User: The target is inosine/xanthosine triphosphatase from Thermoproteus: MKVCIATSNKAKIEGVLGALKRIGLRGEIETTAWPQDVVPMTLEETVQGAIRRAVSSRRGDCLGVGVEAGFFTAAGVHFGVHVAAVYDGALIAVGASQAFQISEEEYLAFDKRGRGVLAELGTDREKGLVSALTNGAIVRRQLVEEAVYFALVSYMHLSGLKWSR
The starting design is an 82-residue minibinder: GKTKKEVLKEAKEIIKEIEKNLDKAEKTKDEKKKQEYKDKVDKLMPDLTLLIYDYAGNNGDTPIASEYQKIAIKLKKQLDAI

Modelled complex:
């Protein structure tokens, strides 16, 4: 199976490969550039960002995959999350990683200063915010893998494909 | 942003253009022209998806996304059969 993703980020590439392995699929990854944009500060924007990336990445018969890291607020609590979308030329299916709480100060900092906040917290775009929170025990690749895995689970369910394993 | 009426009009226009190119692809015996028509469909399919999902997300209109997802699946099955 050929998979297309618009990124050069290693955490995203490795996360996709890990998810494919867990679902029992063998895949080749094609990558393209994606321009930097603002950090999504709502779940809606995060999901829309993942969908746009998945749709834009598809070329030929590949499965388009998009991964977006963003934030959302519910019940006065701010969360970080990764959302993944897959696109086969017709069907959009979506999955999300574990979500984790952040402080009001962190939320406002990301809203105002974007991804530059990662360096202020002692991490980067490969290790991710979750690495700063866990002193490296959990890294971005792991959240990407979970989001993509559940996007693939949703894809198989919604497309009527039988779960073989 | 765009109204629901504007979005539905644009979606119907995209679908009509997709269907036109599918018909041409099915009927032509020229393999180069057939591929050109299929390529036009491949370019239009994502435009339909983004139009509908952007509207649905911005307005909480989940039924419109579901309706047009079914249409997109039908169109892709036609494309794949050519």
């Amino acid at each position: 199976m050929k998979v297309c993703i618009a990124t050069s980020n290693k955490a995203k590439i490795e996360g996709v490969l890990g998810a494919l392995k867990r679902i029992g699929l063998r895949g080749e990854i094609e990558t393209t550039a994606w321009p930097q944009d603002v950090v999504p500060m709502t779940l809606e924007e995060t999901v829309q960002g993942a969908i746009r990336r998945a749709v834009s990445s598809r070329r030929g018969d590949c499965l388009g995959v998009g991964v977006e890291a963003g934030f959302f607020t519910a019940a006065g609590v701010h969360f970080g999350v990764h959302v993944a979308a897959v696109y086969d030329g017709a069907l959009i299916a979506v999955g999300a990683s574990q979500a984790f709480q952040i402080s009001e100060e962190e939320y406002l900092a990301f809203d105002k200063r974007g991804r530059g906040v990662l360096a202020e917290l002692g991490t980067d775009r490969e290790k991710g915010l979750v690495s700063a929170l866990t002193n490296g025990a959990i890294v971005r690749r792991q959240l990407v893998e979970e989001a993509v895995y559940f996007a693939l689970v949703s894809y198989m369910h919604l497309s009527g494909l039988k779960w073989s394993r | 942003g765009k109204t629901k009426k504007e979005v539905l009009k644009e979606a119907k226009e995209i679908i009509k253009e997709i269907e036109k190119n599918l018909d041409k692809a099915e009927k032509t015996k020229d393999e180069k022209k057939k591929q050109e028509y299929k390529d036009k469909v491949d370019k239009l399919m994502p435009d339909l998806t983004l139009l509908i999902y952007d509207y649905a997300g911005n307005n909480g209109d989940t039924p419109i996304a579901s309706e047009y997802q079914k249409i997109a699946i039908k169109l892709k099955k036609q494309l794949d059969a050519i």
How does it sit?

Expert: Its second helix lays Thr49, Leu50 and Tyr53 across target Ile51, Arg52, Val55, Tyr87 and Ile92, while its third helix meets the target's Gly89–Leu91 loop. All structures and binding outcomes here are model predictions, not measurements. Each variant is compared with the template, the best design so far.

User: Binder Pro46 grazes target Val55 and Tyr87; Tyr53 rests on target Ile51 and Ile92. Up, down or flat: binding after Pro46Asn+Tyr53Phe?

Expert: Up, as predicted, making this the template. Asn46 packs against both neighbors and hydrogen-bonds to Tyr87, Phe53 keeps both isoleucines, and binder Asp42 gains a salt bridge to target Arg58. Removing a helix proline may help, though neither mutation is isolated.

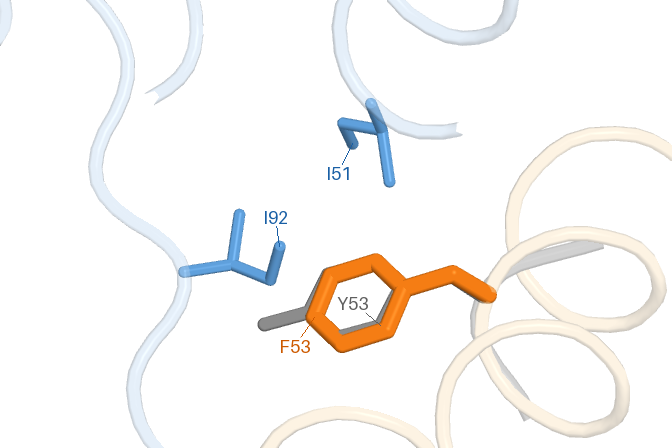
Tyr53Phe beside Ile51 and Ile92, with the old side chain gray, the new orange and target residues blue. Throughout, dashed lines are the polar contacts of just the one model drawn; the text follows the consensus of the predictions, so the two can differ.

User: Asn58 hydrogen-bonds to target Gln48; Lys76 lies on target Gly89 and Ala90, near the similarly charged Arg58. What would you anticipate from Asn58Phe+Lys76Arg?

Expert: A steep predicted decline. Phe58 loses the hydrogen bond. Arg76 bonds to Gly89's backbone, but its bulkier positive group may sit poorly beside Arg58.

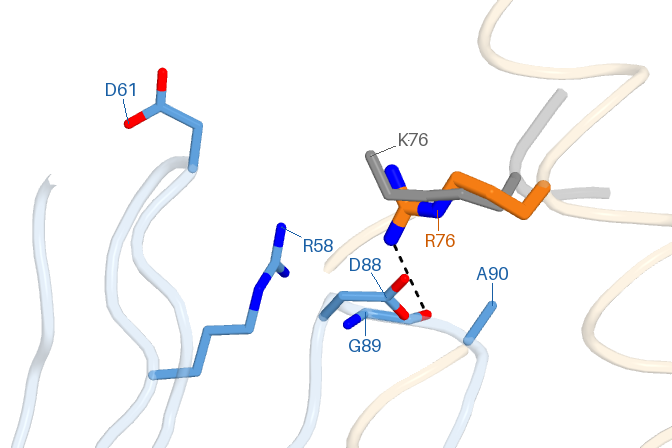
Lys76Arg near target Arg58, Gly89 and Ala90.

User: Met45 brushes target Tyr87 and Gly89, Asp54 salt-bridges to target Arg52, and Ala72 touches target Ala90. How's binding affected by Met45Pro+Asp54Ser+Ala72Gly?

Expert: Very negatively, in the model. Pro45's backbone bonds to Tyr87, but the Asp54 and Asp42 salt bridges vanish and Gly72 hardly reaches Ala90. Proline and glycine may also destabilize the helices.

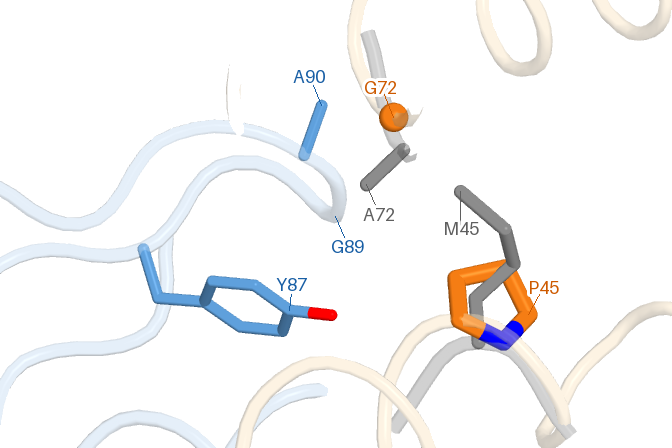
Met45Pro and Ala72Gly by target Tyr87, Gly89 and Ala90.

User: Does Asp54Asn+Ala72Asp+Lys76Arg, changing the partners of target Arg52, Ala90 and Gly89, compromise recognition?

Expert: Yes, predicted recognition suffers badly, and no reliable binding arrangement emerges. Pressing a charge against Ala90's methyl group is one possible cause.

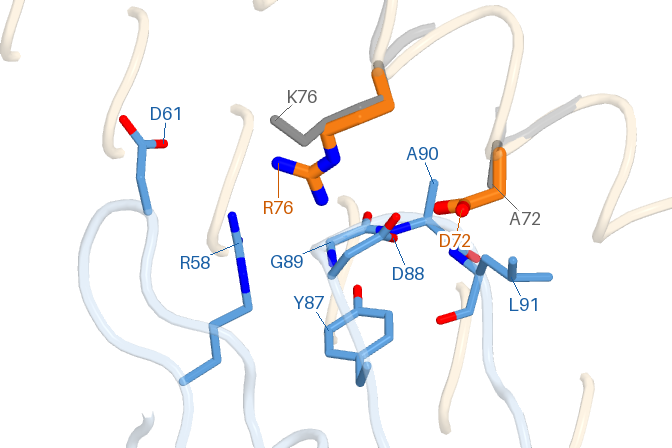
Lys76Arg and Ala72Asp overlaid on the template's pose, near target Arg58 and Ala90.

User: Met45 skims target Tyr87 and Gly89, and Asn58 bonds to target Gln48. Up, down or flat after Met45Leu+Asn58Asp?

Expert: Predicted flat, so the template stays. Leu45's backbone bonds to Tyr87, and Asp58, shaped like asparagine, preserves the Gln48 bond.

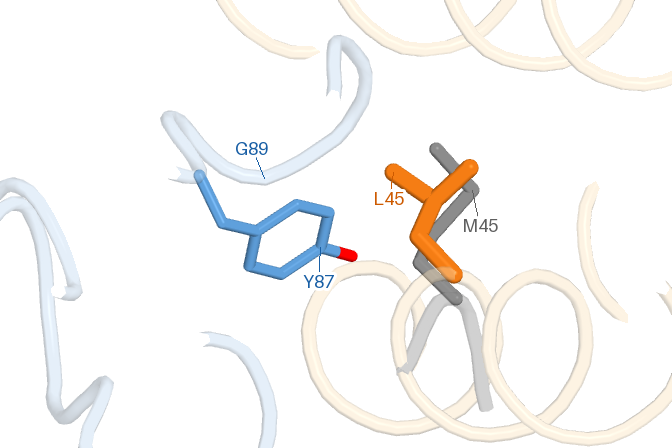
Met45Leu beside target Tyr87 and Gly89.

User: Leu50 nestles against target Arg52 and Val55, Ile73 grazes target Ala90, and Lys76 covers that loop. What would you expect from Leu50Phe+Ile73Ser+Lys76Tyr?

Expert: A large computed decline, with no dependable placement. Either new ring might crowd the interface.

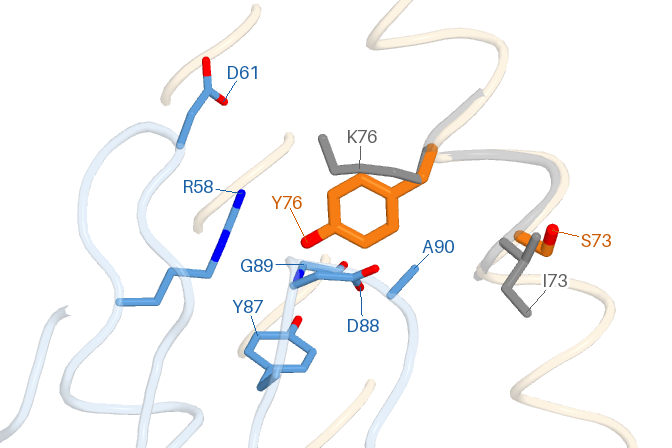
Lys76Tyr and Ile73Ser overlaid on the template's pose, near target Gly89 and Ala90.

User: Phe53 covers target Ile51 and Ile92, and Lys76 covers target Gly89 and Ala90. How's binding affected by Phe53Leu+Lys76Tyr?

Expert: The prediction is strongly negative, and the binder's position is uncertain. Tyr76 is a suspect, being shared with the previous variant.

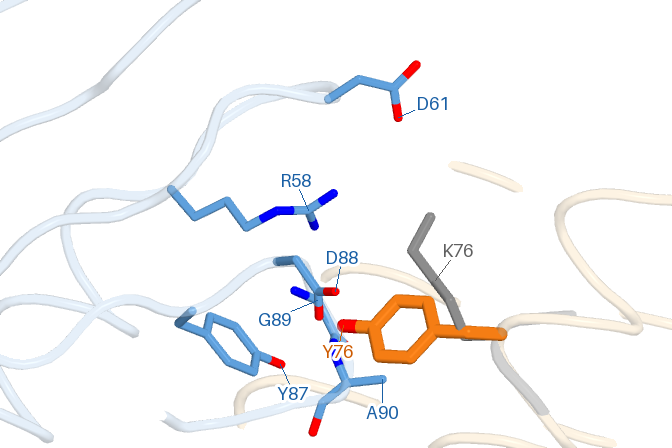
Lys76Tyr overlaid on the template's pose, near target Arg58 and Gly89.

User: Phe53 sits on those isoleucines, Gly57 skims target Glu44 and Gln48, and Ile73 grazes target Ala90. Does Phe53Thr+Gly57Lys+Ile73Gln compromise recognition?

Expert: No, predicted recognition is about the same, and the template stands. Thr53 keeps Ile51 and bonds to Gln48, which Asn58 releases. Lys57 packs against Glu44 and Gln48, perhaps offsetting the lost ring, while Gln73 makes only glancing contact.

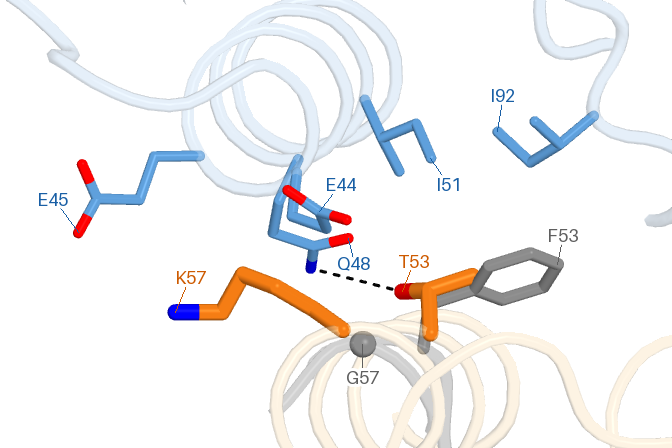
Phe53Thr and Gly57Lys near target Glu44, Gln48 and Ile51.

User: Gly57 lies just within reach of target Glu44 and Gln48; Lys76 rests on target Gly89 and Ala90. Up, down or flat after Gly57Ala+Lys76Arg?

Expert: Far down, by prediction. Ala57 meets Gln48 and Arg76 keeps lysine's neighbors, so contacts don't explain it. Still, every variant carrying Arg76 has fallen sharply.

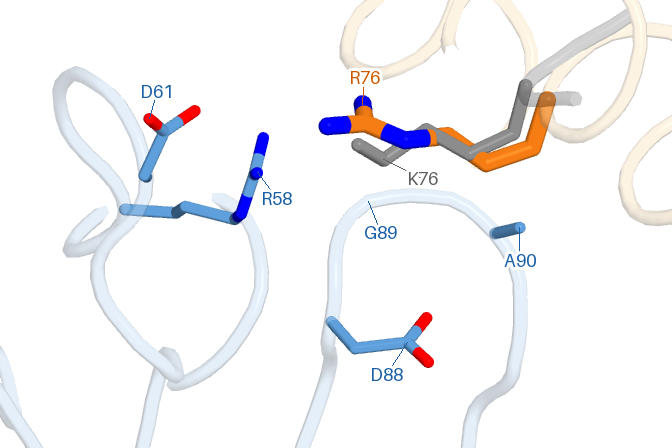
Lys76Arg beside target Arg58, Gly89 and Ala90.

User: Asn59, Pro63 and Ala65 have no lasting target contacts. What would you anticipate from Asn59Pro+Pro63Glu+Ala65Val?

Expert: A predicted improvement, giving a new template. The new residues also stay clear of the target, but Phe53's backbone gains a bond to target Gln48 as Asn58 loses its own. Reshaping the loop and adjoining helix may seat the binder better.

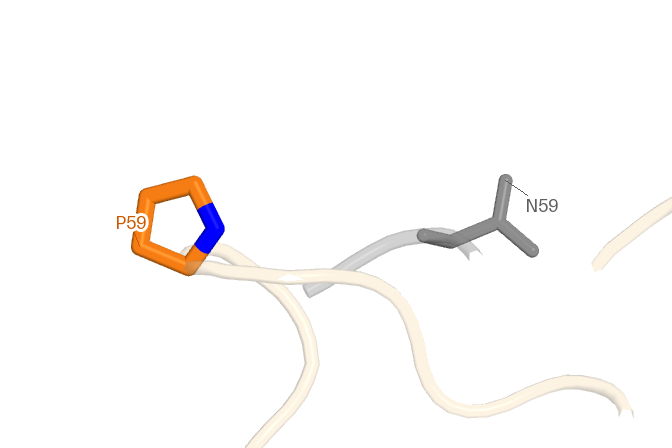
Asn59Pro, with the old binder overlaid on the new pose and no target residue nearby.

User: Met45 now packs against target Ala90, which Ile73 brushes. How's binding affected by Met45Val+Ile73Trp?

Expert: Very negatively, the model suggests. Val45 and Ala72 both lose their packing on Ala90, and Trp73 only skims the target. Its bulk may push the loop away.

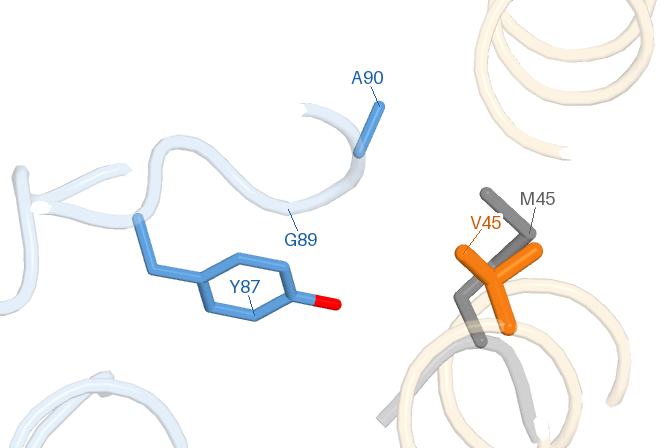
Met45Val near target Tyr87, Gly89 and Ala90.

User: Met45 touches target Ala90; Asp54 pairs with target Arg52 and makes a backbone bond to target Gln48. Does Met45Ile+Asp54Leu compromise recognition?

Expert: No, predicted recognition is essentially unaffected; the template remains. Ile45 makes little contact, and binder Thr49, Leu50 and Ala72 lose interactions. Leu54 keeps the backbone bond and packs against Gln48 and Arg52, perhaps compensating for the salt bridge.

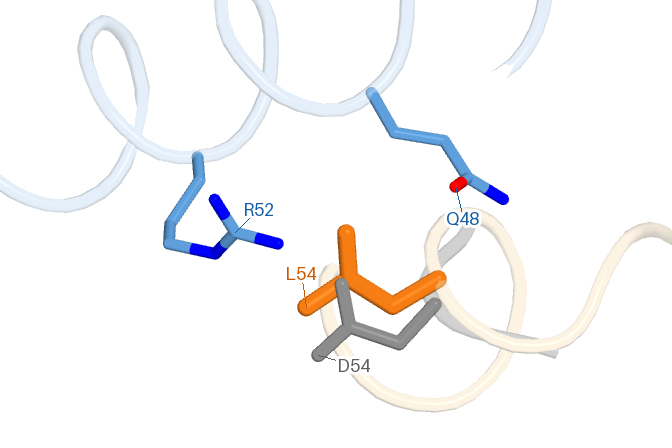
Asp54Leu beside target Gln48 and Arg52.

User: Asn58 now grazes target Glu44, and Glu67 has no steady partner. Up, down or flat after Asn58Asp+Glu67Lys?

Expert: Up in the model, so this becomes the template. Neither new residue holds the target, yet binder Gln69 gains a bond to Ala90's backbone and Ile73 settles on Leu91. The effect is probably indirect.

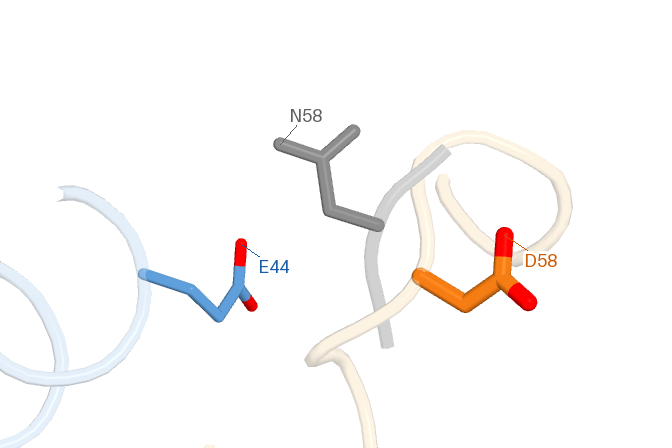
Asn58Asp near target Glu44.

User: Leu50 contacts target Arg52 and Val55; Gln69 rests on target Leu91 and bonds to the Ala90 and Ile92 backbone. What would you expect from Leu50Phe+Gln69Phe?

Expert: A severe predicted decline, without a trustworthy pose. Phenylalanine cannot supply glutamine's hydrogen bonds, and may be too bulky at position 50.

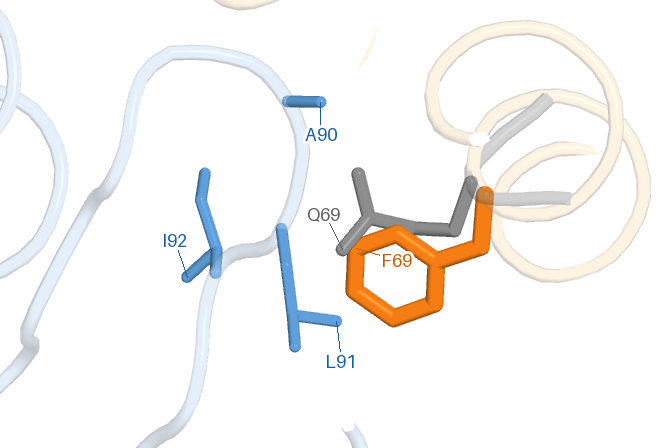
Gln69Phe by target Ala90, Leu91 and Ile92.

User: Neither Lys9 nor Tyr68 steadily touches the target. How's binding affected by Lys9Glu+Tyr68Gly?

Expert: It isn't, really, in the prediction. Both positions remain off the interface, and the template is kept.

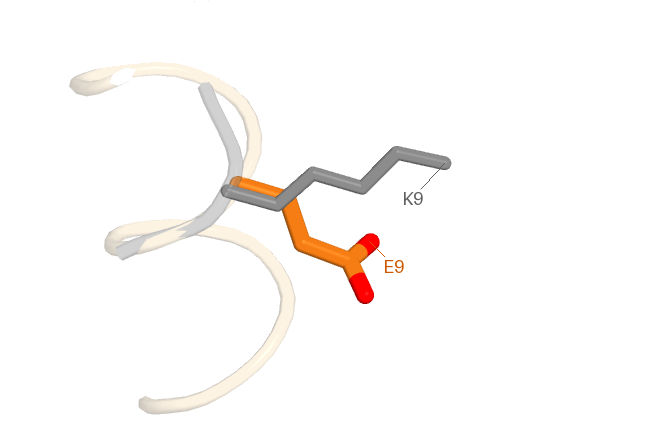
Lys9Glu, with no target residue nearby.

User: Which design is best overall?

Expert: The one carrying Pro46Asn+Tyr53Phe+Asn58Asp+Asn59Pro+Pro63Glu+Ala65Val+Glu67Lys. It has a confidently modelled interface and far better predicted binding than the start: GKTKKEVLKEAKEIIKEIEKNLDKAEKTKDEKKKQEYKDKVDKLMNDLTLLIFDYAGDPGDTEIVSKYQKIAIKLKKQLDAI

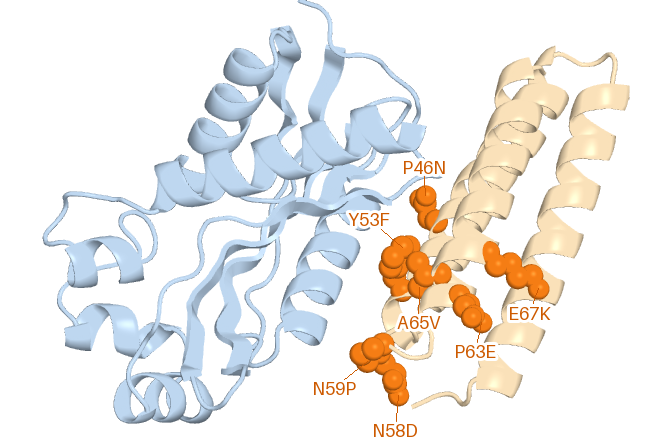
The final complex, target pale blue and binder pale orange, with changed side chains as orange spheres.

User: What does this target want from a binder?

Expert: The predictions favor Thr49, Leu50 and Phe53 covering the largely hydrophobic patch of target Ile51, Val55, Tyr87 and Ile92, with polar Asn46 bonding to Tyr87. Asp54 pairs with target Arg52, although variants with leucine at 54 or threonine at 53 hold level.

Against the target's Gly89–Leu91 loop, they favor Gln69 for backbone hydrogen bonds, small Ala72, hydrophobic Met45 and Ile73, and Lys76 despite its positive neighbor. Changes around the binder's own connecting loop can also help without touching the target.

They disfavor replacing Lys76 with arginine or tyrosine, Ala72 with glycine or aspartate, and Leu50, Gln69 or Ile73 with large aromatics. Because these mutations always come in combinations, individual blame remains an inference.